The starting design is a 120-residue nanobody (VHH) modelled against a bacterial nucleotide-binding protein. Every structure and binding effect described here comes from computer prediction, not from measurement.

Target sequence: MITSVDTNIILDLLIPGEPFSESSKVLLDRHLAKGKLIICEVVFAELAAGFPTEEELGCFLADTGMKVVSSNDRALFLAGSRWAEYSRRSARSRLLCGKCGHAFEVSCPECGTILGKRLHVLADFLIGAHALVQADCLLSRDLGLYRTYFADLKVVNSI

Starting nanobody: DVQLVESGGGLVQPGGSLRLSCAASGDISSFDAMGWYRQAPGKQRELVATIARKGSTHYADSVKGRFTISRDNAKNTVYLQMNSLRPEDTAVYYCNAERTDDSGDETEYWGQGTLVTVSS

In silico complex, binder last:
């Protein structure tokens, strides 16, 4: 069984005092025992923001048994296709909750400008498409976007 | 309600072969993965092989090249072909199935086990 891991599961292990750290650890250990843990390049880049060197990130991934598997062309095309569907359905200024998928509007409290959101969501589409094409499931605490635009993806939740 | 029933265990000489079967009471195409685990006396249960709904397989290093997992969706059955058996393969073999619901919660189902003994 090949299991892709979302950034939020990994951050649960890294952030001191995180309430989901034990459940995320149990989930990772269980899935590693069943096969392989992989991450895509987007997750790698998000993790890199929290590590002082590439070597330290590489050691962490080796110690936890996670391998980087780059997105192939089919995964990348699927990501773009699902993201285009999202863009057509959503108002340009509407946001999606990453946990439950609820759409809502946010405005700047200073000037009232309705905030755009498209750039914030593309990473999730890349992660979801990589998992759907190149893995059997995705471990994530946030189901919302995946329920709407990746209903064919099995998402395993730590909570 | 899912029931898993293993069969095909028994006594075999080293170098021999056995085929284990796991019959499910429900549609096996609905599971995310099915697999075989084993537990030798005094040891923890360990993974032997898995087959995902999409057909990808995974094997423990100790059995790779000797064991083959397969399934027949029409018969709701998963198989473990065990070749070149060794005394260290002696264990109770358990069938396992997993399903993830819409909330992301995993449920596991286990068979009762079938004993495999490899001894001269």
């Amino acid at each position: 069984m090949i299991t892709s891991v979302d950034t939020n599961i990994i951050l649960d292990l890294l952030i001191p005092g995180e309430p989901f750290s034990e459940s995320s650890k149990v989930l990772l250990d269980r899935h590693l025992a069943k096969g392989k843990l992989i991450i895509c390049e987007v997750v790698f880049a998000e993790l890199a923001a929290g590590f002082p060197t590439e070597e330290e990130l590489g050691c962490f991934l080796a110690d936890t048994g996670m391998k980087v598997v780059s997105s192939n062309d089919r995964a990348l095309f699927l990501a773009g296709s699902r993201w285009a569907e999202y863009s057509r359905r959503s108002a340009r200024s509407r946001l999606l909750c990453g946990k439950c998928g609820h759409a809502f509007e946010v405005s700047c409290p200073e000037c009232g400008t309705i905030l755009g959101k498209r750039l914030h969501v593309l990473a999730d589409f890349l992660i979801g498409a990589h998992a759907l094409v190149q893995a059997d499931c995705l471990l994530s605490r946030d189901l919302g976007l995946y329920r709407t635009y990746f209903a064919d993806l099995k998402v395993v939740n730590s909570i | 309600d899912v029931q898993l029933v293993e069969s095909g265990g028994g006594l075999v000489q080293p170098g021999g072969s056995l085929r284990l079967s796991c019959a499910a009471s429900g549609d096996i195409s609905s599971f995310d993965a099915m697999g075989w685990y084993r537990q030798a006396p005094g040891k923890q249960r360990e993974l032997v092989a898995t087959i995902a709904r999409k057909g990808s397989t995974h094997y423990a290093d100790s059995v790779k090249g000797r064991f083959t997992i397969s399934r027949d969706n029409a018969k709701n059955t998963v198989y473990l072909q065990m070749n070149s058996l060794r005394p260290e393969d002696t264990a109770v073999y358990y069938c396992n199935a997993e399903r993830t619901d819409d909330s992301g919660d995993e449920t596991e189902y286990w068979g009762q086990g079938t004993l495999v003994t490899v001894s001269s």

Residues are numbered sequentially along each chain, not by an antibody scheme. The nanobody's CDR2 loop lies against target Met1, Leu132 and Asp136. Its CDR3 follows the target's C-terminal stretch at Val156 and Asn157, while two CDR3 glutamates, Glu98 and Glu106, reach the helix bearing target Arg30 and Lys34. From CDR1, Asp32 pairs with target Lys154.

Round 1 tries p.Asp32Gly/p.Asp102Asn, and predicted binding is weaker. Binder Asp32 had a salt bridge with target Lys154, and Asp102 in CDR3 hydrogen-bonded through its backbone to target Arg147. The variant has no reliable docking position. Glycine cannot make a salt bridge, whereas asparagine could keep a backbone bond, so position 32 is the likelier cause, though the swaps are not separated.

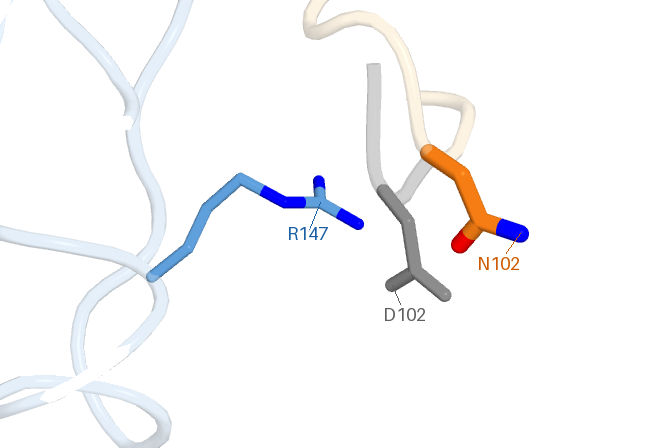
The p.Asp102Asn swap beside target Arg147, with the old side chain in gray, the new one in orange and target residues in blue. Each close-up shows one of several predicted models, with close polar atoms joined by dashes; the text goes by what most predictions agree on, which may be fewer bonds.

In round 2, p.Ala33Val/p.Gly104Phe weakens predicted binding. Ala33 in CDR1 only grazed target Met1, while Gly104 in CDR3 made a backbone-to-backbone hydrogen bond with target Asn157. The model cannot place the variant with confidence. Both swaps add bulk, and either could crowd the interface. The starting design stays.

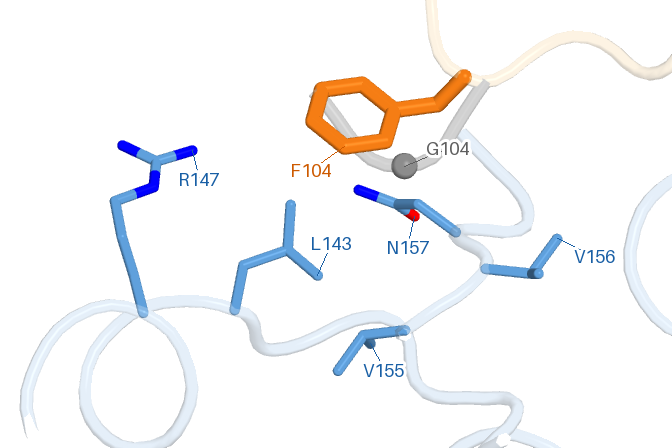
The p.Gly104Phe swap with target Leu143, Arg147, Val155, Val156 and Asn157.

Round 3 makes p.Lys54Tyr in CDR2, and the result is weaker predicted binding. Binder Lys54 donated a hydrogen bond to the backbone of target Leu132; with tyrosine, no dependable complex emerges. A rigid ring may fit poorly where a flexible, charged chain lay.

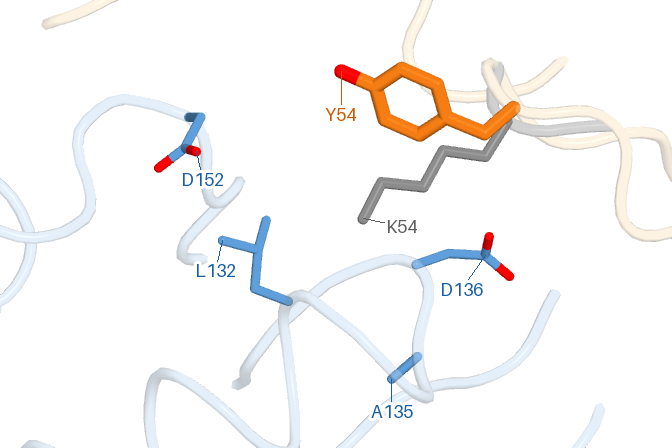
The p.Lys54Tyr variant laid onto the earlier design's pose, near target Leu132, Ala135, Asp136 and Asp152.

With p.Asp102Trp in round 4, predicted binding is essentially unchanged. Tryptophan keeps the bond from the binder's backbone to target Arg147. A main-chain contact can survive a very different side chain, and this tolerance adds to the suspicion that losing Asp32 mattered in round 1. The swap is not kept.

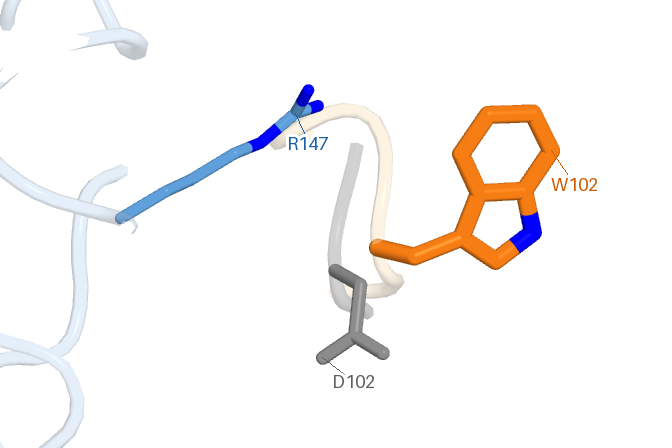
The p.Asp102Trp swap beside target Arg147.

Round 5 introduces p.Ser56Trp, which is predicted to bind more weakly. The small hydroxyl side chain of CDR2 Ser56 hydrogen-bonded to target Asp136, and the variant finds no convincing fit. Tryptophan is probably too large for this spot.

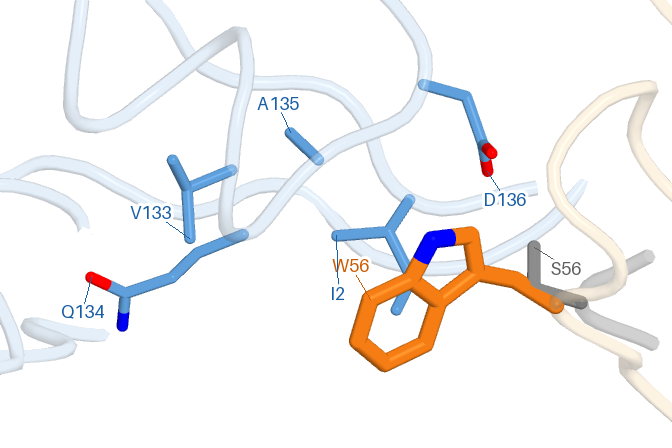
The p.Ser56Trp swap with target Ile2, Val133, Gln134, Ala135 and Asp136.

Round 6 tests p.Ala52Met, also in CDR2, and predicted binding is stronger. Alanine rested against target Asp136 alone; methionine reaches Met1 as well, its flexible, nonpolar chain plausibly filling spare room. Binder His58 trades its contact with target Gly35 for packing against Met1 and Ile2 and a hydrogen bond to Asp136. Binder Arg53 no longer sits close to the like charge of target Lys154. Binder Lys54 loses its bond to Leu132, so that bond is evidently not essential. This becomes the best design so far.

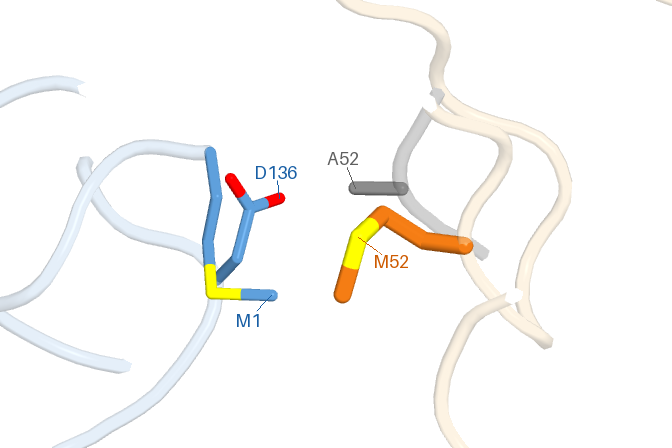
The p.Ala52Met swap with target Met1 and Asp136.

For p.Glu98Thr, in round 7, predicted binding is much weaker. In the best design so far, CDR3 Glu98 forms salt bridges with both target Lys34 and Lys154. Threonine is shorter and neutral, and the variant cannot be docked reliably. In this setting, the charge between the two lysines seems to anchor the loop.

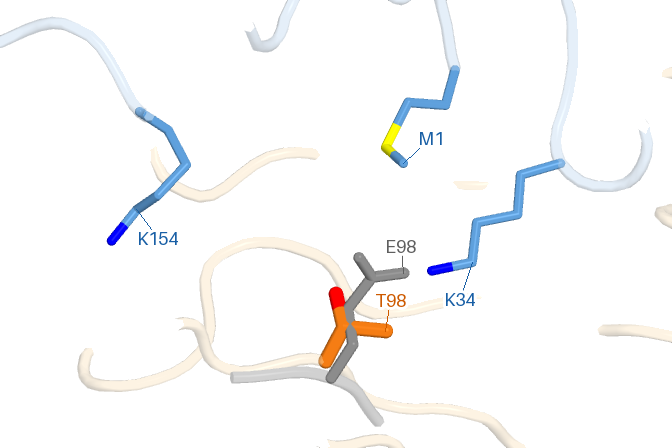
The p.Glu98Thr swap with target Met1, Lys34 and Lys154.

Round 8 brings p.Thr50Asp and stronger predicted binding. CDR2 Thr50, hydrogen-bonded to the backbone of target Met1 at the start, has only marginal contact in the best design so far. Aspartate restores the bond, and its carboxylate is a good acceptor that may also suit the positive charge of a free N-terminus. Although framework Leu47 loses its contact with target Lys34, Asp50 is carried forward with Met52.

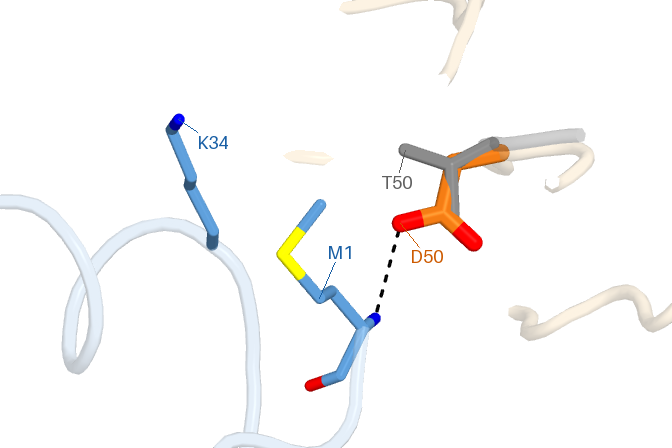
The p.Thr50Asp swap with target Met1 and Lys34.

Round 9 swaps a CDR3 residue, p.Thr100Leu, and predicted binding becomes far weaker. Leucine lies against target Lys154 and Val156, as threonine did, but the nanobody shifts. Binder Glu98 loses its salt bridge with target Lys154, Gly104 its backbone bond with target Ser158, and Lys54 a bond it had formed to the backbone of target Asp152. Leucine's shape may be accommodated only at its neighbours' expense.

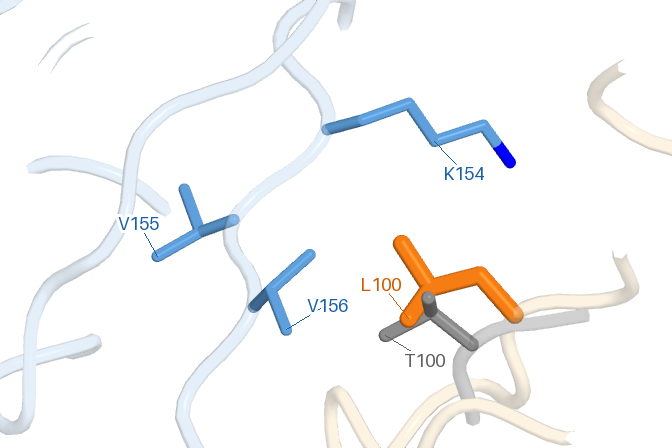
The p.Thr100Leu swap with target Lys154, Val155 and Val156.

In round 10, p.Ser56Asn/p.Asp105Thr gives stronger predicted binding. Binder Asn56 keeps serine's hydrogen bond to target Asp136. In CDR3, Thr105 keeps aspartate's bond to target Ser158 and adds packing against Ile159, as suits a side chain with both a hydroxyl and a methyl group. Binder Glu108 now meets target Lys34, while the contacts of Lys54 with target Asp152 and of Thr100 with target Lys154 are absent. Both swaps are kept, and neither can be credited alone.

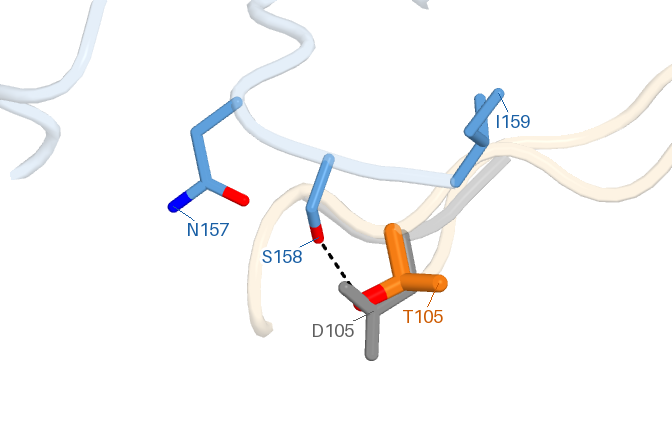
The p.Asp105Thr swap with target Asn157, Ser158 and Ile159.

Round 11 combines p.Glu98Thr/p.Thr100Ile, and the pair is predicted to bind more strongly. Binder Thr98 replaces two salt bridges with a hydrogen bond to target Lys34. Ile100 packs against target Lys154 as well as Val156, and its backbone hydrogen-bonds to Lys154. Framework Tyr37 gains contact with target Lys34. These gains come despite binder Glu106 losing salt bridges to both lysines and Arg53 again approaching Lys154.

Like threonine and unlike leucine, isoleucine branches at the beta carbon, so it may preserve the loop's shape while adding nonpolar surface. That could explain why Thr98 is accepted here but not in round 7. However, Ile100 is never tested alone, and positions 50, 56 and 105 have also changed since then. The pair joins the best design so far.

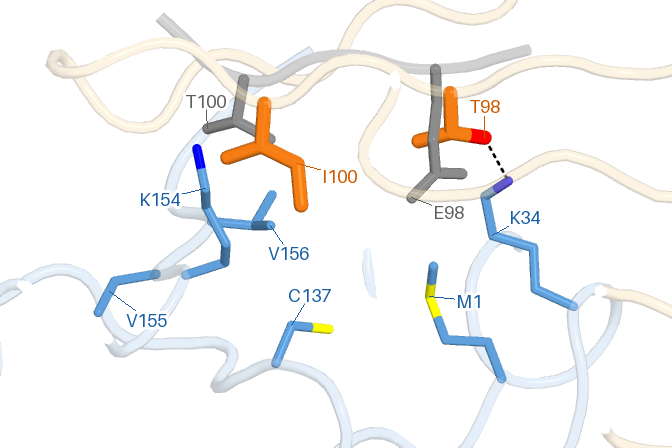
The p.Glu98Thr/p.Thr100Ile swaps with target Met1, Lys34, Cys137, Lys154, Val155 and Val156.

Round 12 tries p.Asn56Ala, leaving predicted binding about the same. The hydrogen bond to target Asp136 dwindles to a faint contact, while binder Thr98 packs against target Lys34. The bond appears dispensable, which supports size as tryptophan's problem in round 5. Asn56 stays.

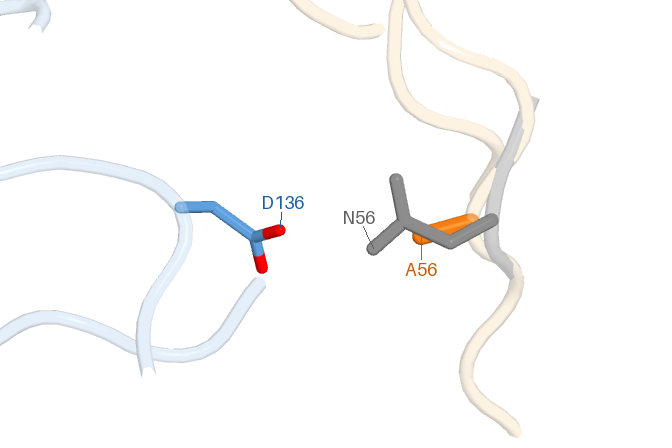
The p.Asn56Ala swap beside target Asp136.

Round 13, p.Ser103Asp, makes no appreciable difference to predicted binding. CDR3 Ser103 hydrogen-bonded through its backbone to target Asn157, whereas aspartate only brushes Leu143 and Asn157. Binder Thr98 again packs against target Lys34, perhaps offsetting the loss. The new charge forms no salt bridge, and serine is retained.

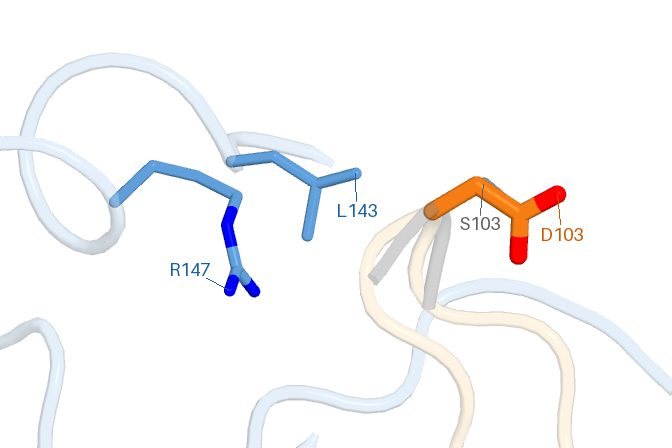
The p.Ser103Asp swap with target Leu143 and Arg147.

With p.Asn96Gln in round 14, predicted binding holds level. At the base of CDR3, both amides lie at the fringe of contact with target Lys34. The extra length gains nothing, and the swap is dropped.

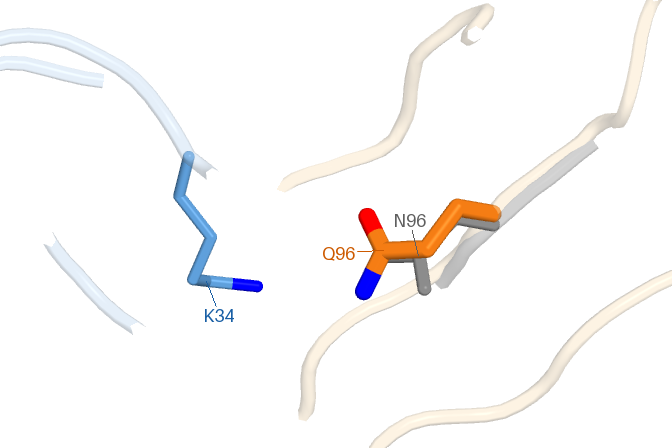
The p.Asn96Gln swap beside target Lys34.

Round 15 makes p.Gly104Lys, and predicted binding is much weaker. Binder Gly104 made backbone-to-backbone hydrogen bonds with target Asn157 and Ser158; with lysine, no trustworthy complex is found. Glycine permits close approach and backbone angles that other residues resist, and either may be needed here. This also fits the phenylalanine variant of round 2.

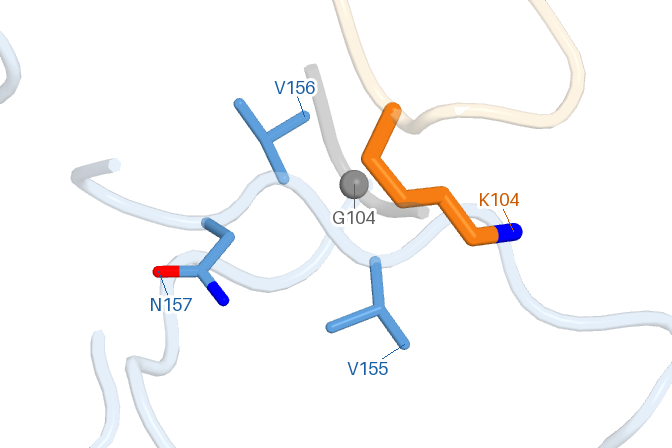
The p.Gly104Lys swap with target Val155, Val156 and Asn157.

The best design overall is that of round 11, p.Thr50Asp/p.Ala52Met/p.Ser56Asn/p.Glu98Thr/p.Thr100Ile/p.Asp105Thr. Its predicted binding is far stronger than that of the starting design, and its interface is modelled with confidence.

Final nanobody: DVQLVESGGGLVQPGGSLRLSCAASGDISSFDAMGWYRQAPGKQRELVADIMRKGNTHYADSVKGRFTISRDNAKNTVYLQMNSLRPEDTAVYYCNATRIDDSGTETEYWGQGTLVTVSS

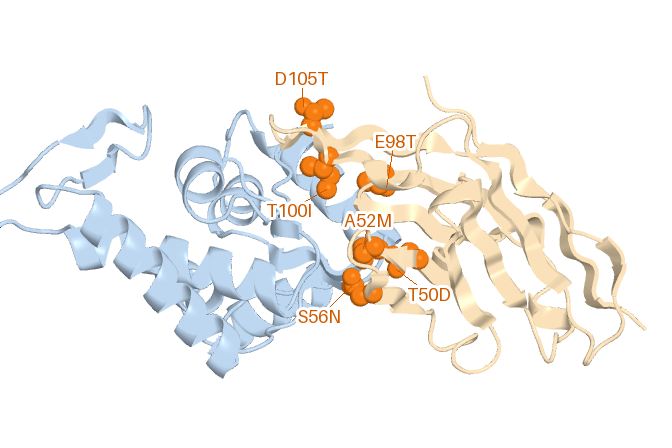
The whole final complex, with the target in pale blue, the binder in pale orange and the side chains that differ from the start as orange spheres.

The predictions favor a binder that holds three parts of this target. At target Met1, Ile2 and Asp136, they favor a hydrogen-bond acceptor at binder position 50 and a flexible, nonpolar side chain at 52, supported by His58. Along target Lys154 to Ile159, they favor close backbone pairing by CDR3, with glycine at 104 and beta-branched residues at 100 and 105; binder Asp32 supplies a countercharge for Lys154. At target Arg30, His31 and Lys34, the favored design offers acidic and polar partners in Glu106, Glu108 and Thr98, with packing from Tyr37.

Binder positions 96, 102 and 103 tolerate the single swaps tried, without predicted gain. The models argue against tyrosine at 54, tryptophan at 56, leucine at 100 and large side chains at 104. They also caution against removing Glu98 in isolation, since its replacement is favored only alongside Ile100 and the other retained swaps.